# Side-chain replacements in a minibinder against Paracoccus UPF0102 protein JJJ17_04145

Target, UPF0102 protein JJJ17_04145 (possibly a single domain of it): MVAVQELLQLDFGQARKVCPPPIDRARQERGRLAYLSGQFAEDSVARFLQQSGLTVIERRWRGAAGEIDMICRAGSCVVFVEVKRAATHAEAALRLSAAQQGRICLAAQEYCGRLPGGQSTEMRFDLLTVDALGRIEHLENAFGGAFC

Starting binder, 93 residues: FRRAFRAFAKAARYVLRVLRAISPGMSDEFREAVQRLERLFRSFRRSFRELERESGGDGDGDREQEQLLDRYRNAFYLLLREIQAALRRELAQ

Folding the sequences together gives this model.
């Protein structure tokens, strides 16, 4: 049926800034491989991001406004990554509160202010969700559109 | 922001209309996922109305509304991805 085919092809995705090409959705599904425990090592998240084409620069970086789980590069773009875990990916995404989004944005500004490019540094804010089986989903440009 | 809100709401209503139309022929798992998506959208609308009442429409309110939209749009997309995967599995059988 046409409606069913349209539904299967829908990409209800986010608008994206100019950045190096993101890893396609097939790679995101590979990151969902059989992680059966509720334990998820930080190294596994870092490996997933590296396999997605990102260079991991910092982990648990602390600024005055808050902590950023991962800071990465995609070419000239600095990618700030928040990681959320819950029983389902949708529940994990809901845990990223407005207050936390604001704190991450302020911390990102602080980080970039230390770089030679300053505020002209291209930024992107991504969300990684981890479900109860340890499967990872990666949403590029998931928040921070009205950057602080 | 008002444009982004209207775009999401329109797309979400369309998706839910299609999913409801095909649900009678699908598994309990599929129907339950569709119900979760419906509840998520209702929760979004309730939260957005509540935020509008609190802010009175000032500039700080606009930022909070955008952050709420991002939060719910992310969750909606991820649940829809789950539903799409379930649909593909059922159609492959």

The site on the target is largely nonpolar. It includes an N-terminal helix (A3 to L8) and the loop after it (L10, F12, Q14), a patch around A90 and L94, strand residues L127, T129, E137 and L139, and a C-terminal loop running to F147. The binder faces this surface with three helices.

All structures and effects on binding described here come from a model, and none has been tested experimentally. Each mutant carries one replacement and is compared with the reference, the best design up to that point, which is initially the starting binder.

## The surface around target F143 and L94

D70->Q, in binder helix 3, leaves predicted affinity essentially unchanged. Aspartate and glutamine both lie against F143 in the target's C-terminal loop, so this contact does not seem to need a negative charge. The reference keeps D70.

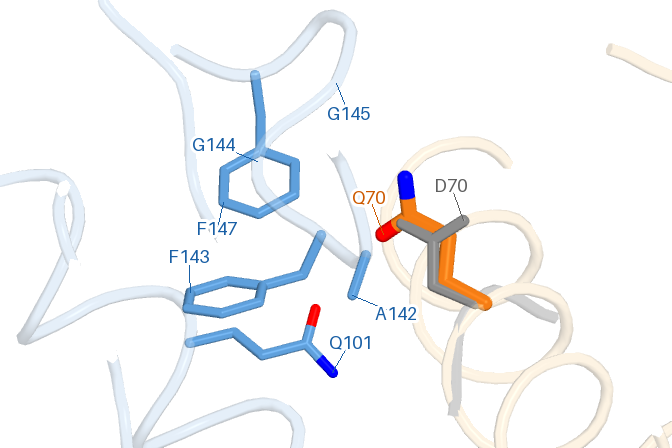
Close-up of D70->Q near target Q101, A142, F143 and F147, with the old side chain in gray, the new one in orange and target residues in blue. Dashes in these pictures mark polar contacts in a single prediction; some don't hold up in repeat predictions, and the text doesn't count them.

Y72->K, also in helix 3, is predicted to weaken binding severely. The tyrosine rests on target L94, whereas the lysine mutant cannot be placed on the target with confidence. A broad ring probably covers this leucine in a way that a flexible, charged chain cannot.

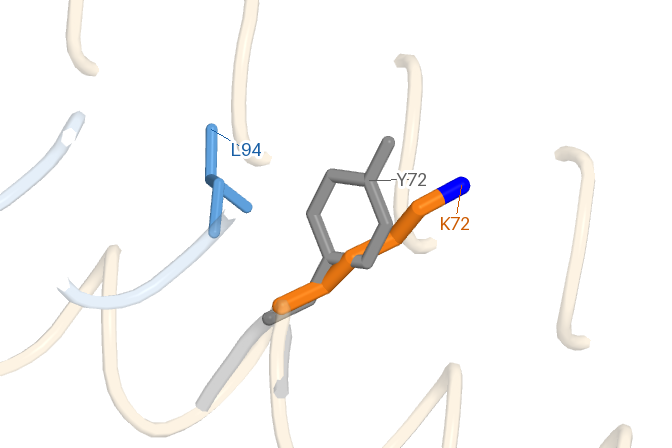
Y72->K beside target L94, with the mutant superposed on the reference pose.

L40->D, in binder helix 2, comes out far behind in the prediction. L40 also touches target L94, and with aspartate the model finds no reliable binding arrangement. A short carboxylate is costly to shield from water and is a poor partner for leucine, which may explain the loss.

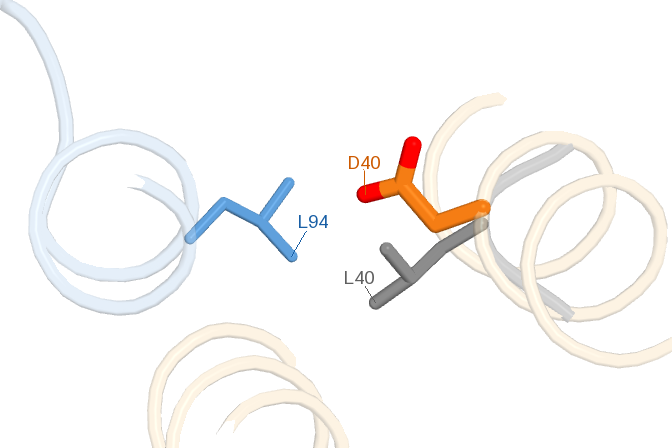
L40->D beside target L94, with the mutant overlaid on the reference pose.

## The target's N-terminal helix and F12 loop

V18->L, in binder helix 1, is predicted to strengthen binding. Valine touches target A3. The longer leucine keeps that contact and reaches target L7, which binder I22 now meets as well. The extra carbon plausibly fills out the nonpolar seam between the two helices. This mutant becomes the reference, and L18 is carried forward.

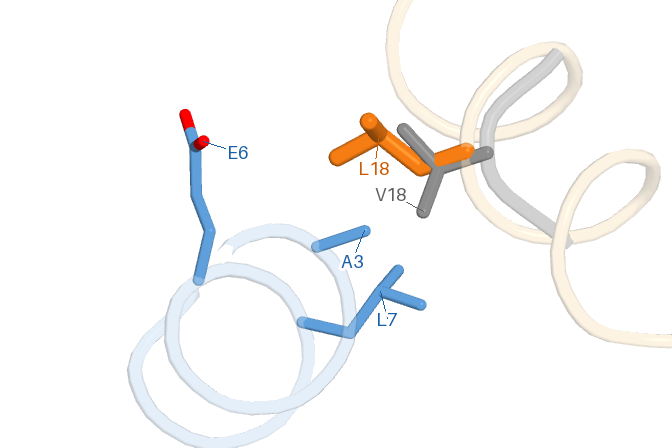
V18->L with target A3, E6 and L7.

With A11->K, in the same binder helix, predicted affinity decreases. Alanine sits against target F12. Lysine preserves the contact and adds a hydrogen bond to the backbone of target D11, so the contacts alone do not account for the decline. A long, charged side chain may be awkward so close to the phenyl ring.

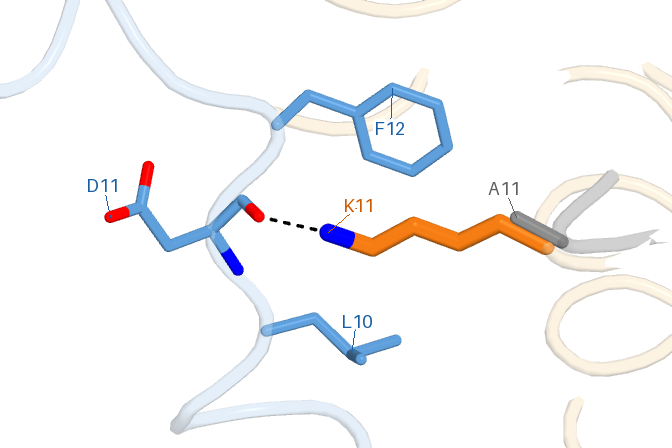
A11->K with target L10, D11 and F12.

The helix 3 mutant L80->W is expected to be a weaker binder. Leucine touches target F12, while tryptophan spreads over target L7, L10 and F12, and binder L87 gains a contact with L7. Wider coverage therefore need not mean a better fit. The rigid indole may crowd a region that leucine already fills adequately.

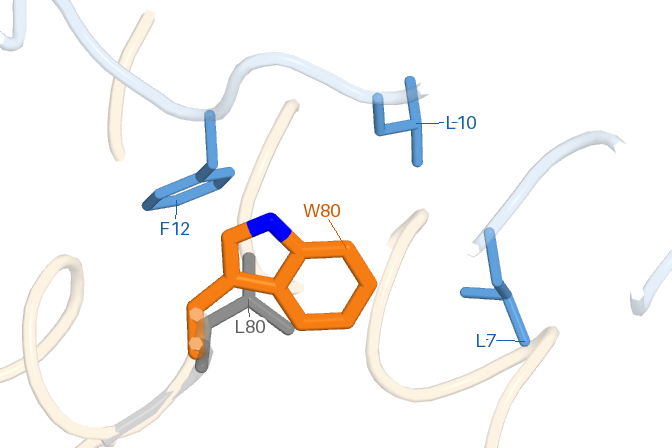
L80->W with target L7, L10 and F12.

## Helix 3 across the middle of the site

Y72->E is predicted to diminish binding. Glutamate makes no persistent contact with the target in place of the tyrosine's contact with L94. Elsewhere, binder F8 and F76 lose target F12 and binder R63 loses target F147. Binder R73 gains a hydrogen bond to the backbone of target A142, and binder L87 meets target L7. Since either charge at position 72 is unfavorable, the likely common cause is loss of the ring over L94.

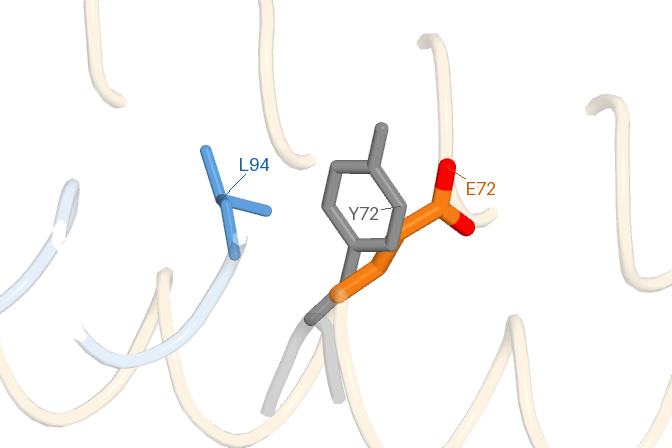
Y72->E with target L94.

D70->V makes little difference to predicted binding. Valine lies against target F143, as aspartate does. Binder R71 gains a contact with target L96, and binder R73 and R81 form hydrogen bonds to the target backbone, but binder F8 and F76 lose target F12 and binder Y77 loses target L139. These shifts may offset one another. Position 70 evidently accepts acidic, neutral polar and nonpolar side chains, and D70 stays.

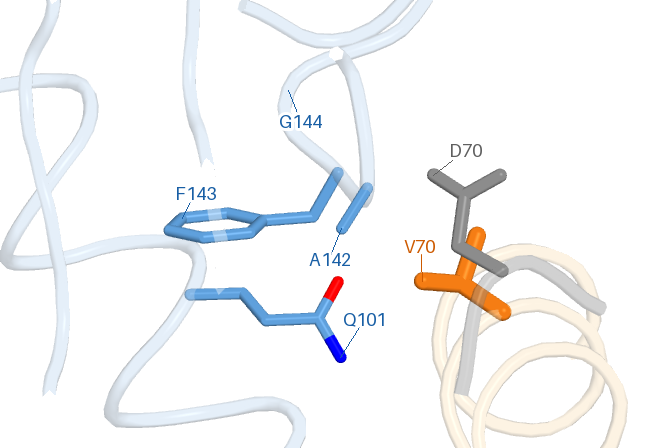
D70->V with target Q101, A142, F143 and G144.

Y77->N comes out about level with the reference in the prediction. Tyrosine spans target F12 and L139. Asparagine gives up L139, still touches F12, and hydrogen-bonds to the backbone of target F12 and G13, while binder R73 makes new contacts with target G13 and Q14. Polar interactions with the loop seem to compensate for the missing ring, and the replacement is not retained.

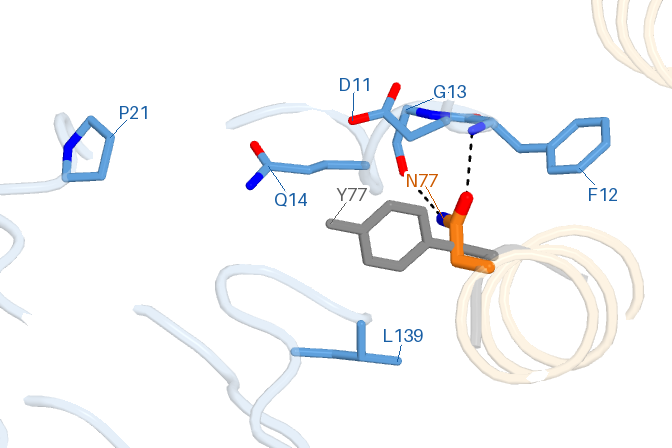
Y77->N with target F12, G13, Q14 and L139.

## The ends of helix 3 and the adjoining helix 1

Predicted affinity holds steady with Q84->K. Glutamine hydrogen-bonds to the backbone of target L7 and L10. Lysine keeps the bond to L10 and exchanges the other for contact with target L8. Both side chains can donate a hydrogen bond to a backbone carbonyl, which may be the main requirement here. The reference keeps Q84.

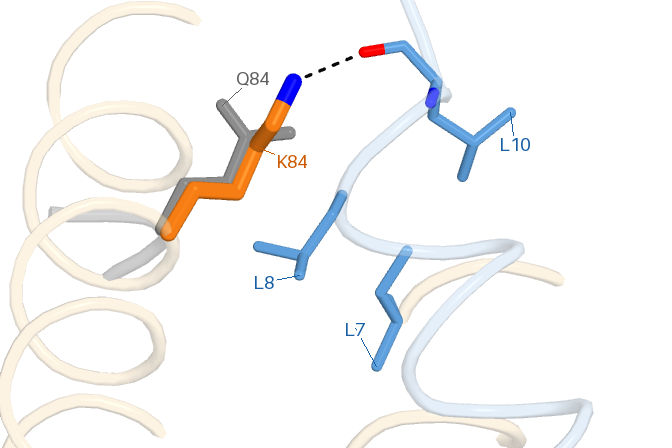
Q84->K with target L7, L8 and L10.

D62->A, at the other end of helix 3, has no appreciable effect on predicted binding. Aspartate only grazes target F147, and alanine settles against it. The new nonpolar contact is small and peripheral, probably too slight to matter, and it is not adopted.

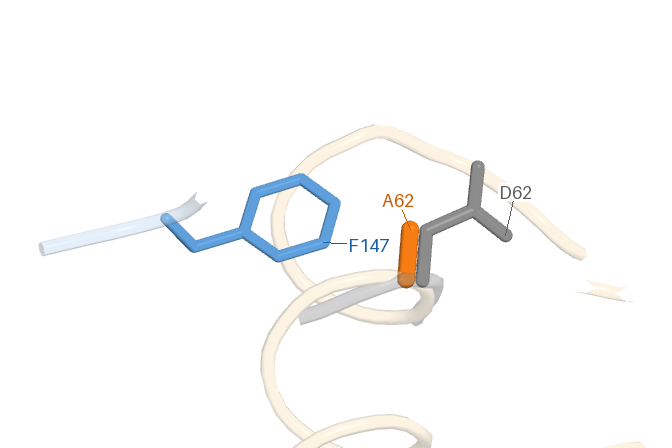
D62->A with target F147.

L19->F, in helix 1, comes out behind in the prediction. Both residues touch target L7, but in the mutant binder I22 no longer reaches target V4. The larger ring adds no new partner and may push the two helices slightly out of register.

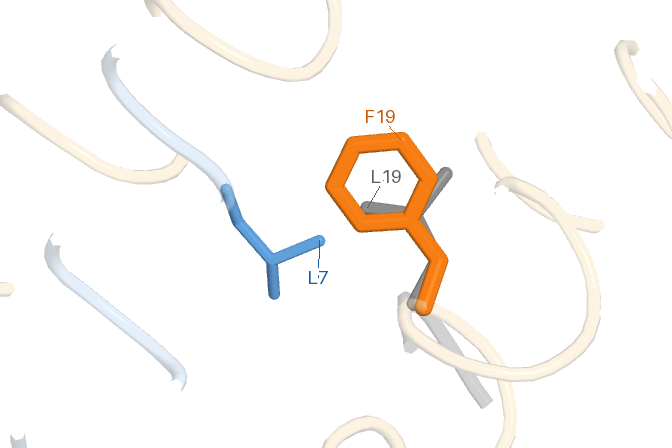
L19->F with target L7.

## The target's strands and neighboring residues

Y77->I is predicted to boost binding. Isoleucine keeps the tyrosine's contact with target F12 but not that with target L139, and binder R81 gains a hydrogen bond to the backbone of target H138. A compact nonpolar side chain may suit F12 while letting the arginine approach the strand. Smaller size alone is an unlikely explanation, since asparagine brings no predicted gain. The mutant becomes the reference, now carrying L18 and I77.

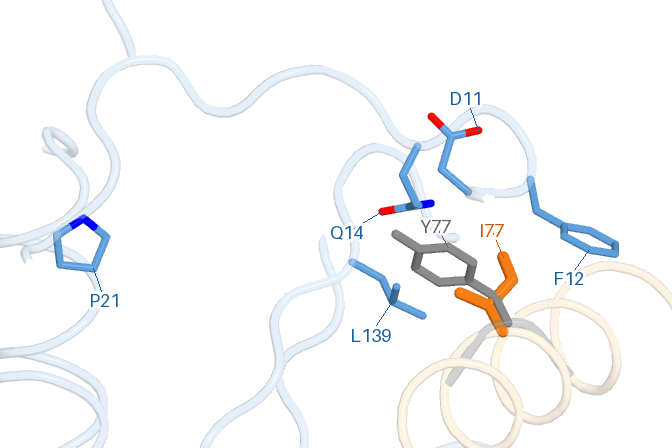
Y77->I with target F12, Q14 and L139.

With N74->V, predicted affinity decreases sharply. The binder's asparagine nestles among target L127, L139 and A142 and hydrogen-bonds to the A142 backbone. The valine mutant yields no dependable complex. Although the surrounding side chains are nonpolar, the backbone here probably needs a polar partner, which valine cannot supply.

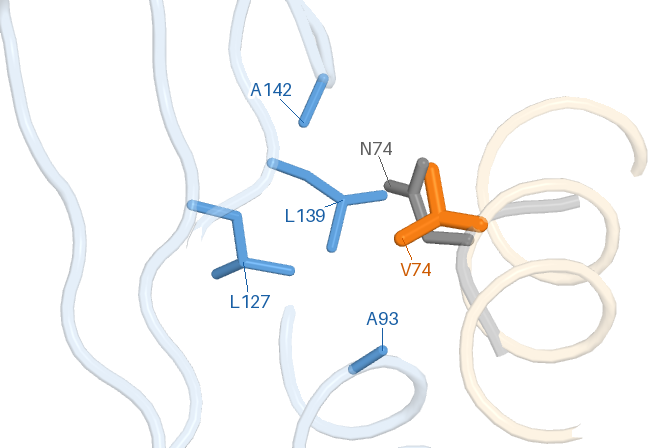
N74->V with target A93, L127, L139 and A142.

L78->S is expected to make a much weaker binder. Leucine fits among target H89, T129, E137 and L139, and with serine the binder's placement becomes uncertain. The small, polar side chain would presumably leave a gap where the target's helix and strands meet.

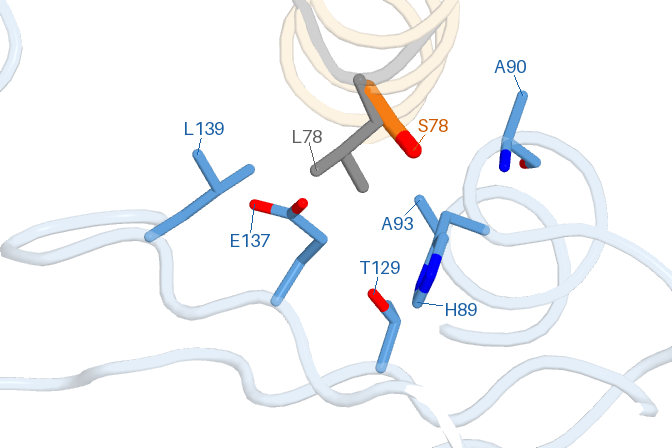
L78->S with target H89, T129, E137 and L139, with the mutant superposed on the reference pose.

L79->M neither strengthens nor weakens predicted binding to any clear degree. Leucine merely brushes target A90, while the longer methionine makes fuller contact. Covering more of a single methyl group apparently offers little, and L79 stays.

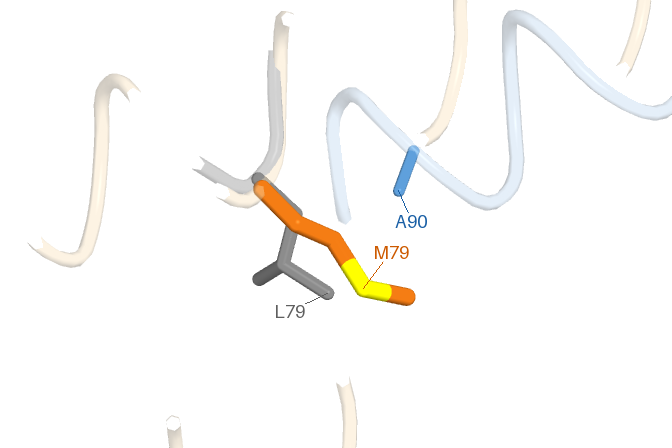
L79->M with target A90.

R81->K is predicted to weaken binding. Arginine forms a salt bridge with target E137 and a hydrogen bond to the backbone of target H138. Lysine makes neither and lies against target F12 instead. Binder F8 and F76 also lose target F12, and binder L87 loses target V4. Because the charge is conserved, the reach and multiple donors of the guanidinium group are likely what matter.

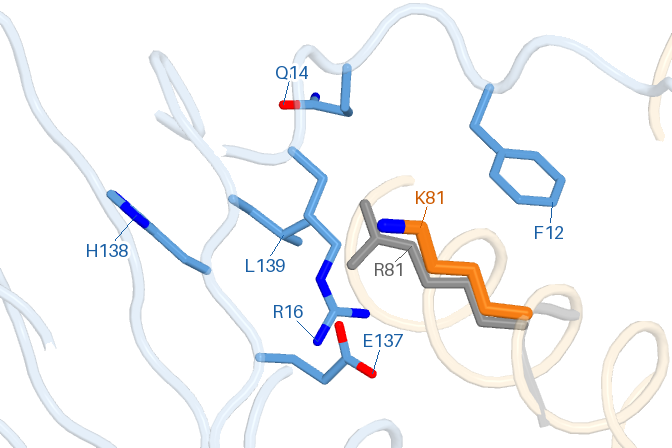
R81->K with target F12, E137, H138 and L139.

N74->Y falls far behind in the prediction. The model gives no trustworthy placement to succeed the asparagine's fit among target L127, L139 and A142. Tyrosine is probably too large, with its hydroxyl too distant to restore the hydrogen bond to A142. Together with the valine result, this suggests a need for a short polar side chain.

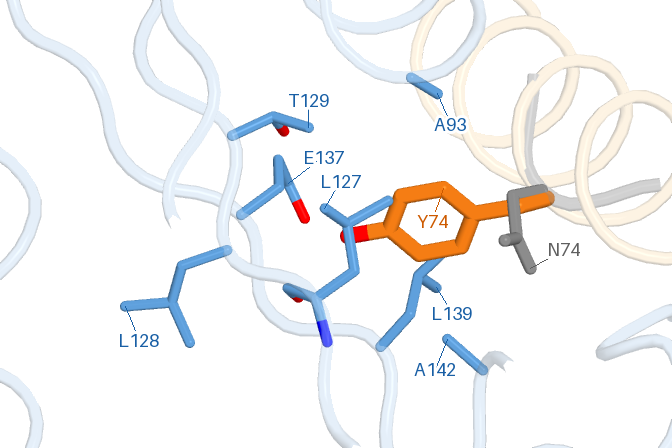
N74->Y with target A93, L127, L139 and A142, with the mutant overlaid on the reference pose.

## The resulting design and the target's preferences

The best design combines V18->L and Y77->I. It comes out far ahead of the starting binder in the prediction, and its interface is modelled with confidence.

Final binder: FRRAFRAFAKAARYVLRLLRAISPGMSDEFREAVQRLERLFRSFRRSFRELERESGGDGDGDREQEQLLDRYRNAFILLLREIQAALRRELAQ

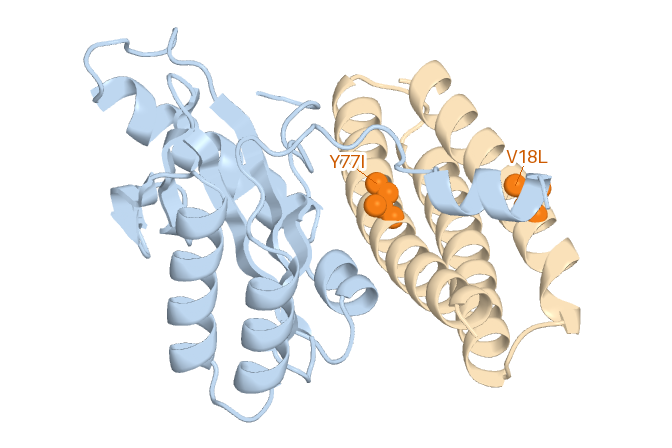
The whole final complex, with the target in pale blue, the binder in pale orange and the side chains that differ from the start as orange spheres.

The predictions favor an interface anchored on the middle of binder helix 3. N74 supplies a short amide to the backbone of target A142, L78 supplies nonpolar bulk against the strands, and R81 links target E137 and H138. Binder Y72 and L40 cover target L94, where charged replacements are disfavored.

Along the target's N-terminal helix and F12 loop, the model prefers aliphatic side chains of moderate size: leucine at binder positions 18, 19 and 80, isoleucine at 77, and the small alanine at 11. Binder positions 62, 70, 79 and 84 tolerate the alternatives tried, with no predicted benefit. The changes to avoid, according to the predictions, are larger aromatic rings at 19 or 80, lysine at 11 or 81, a small polar residue at 78, and loss of the asparagine at 74.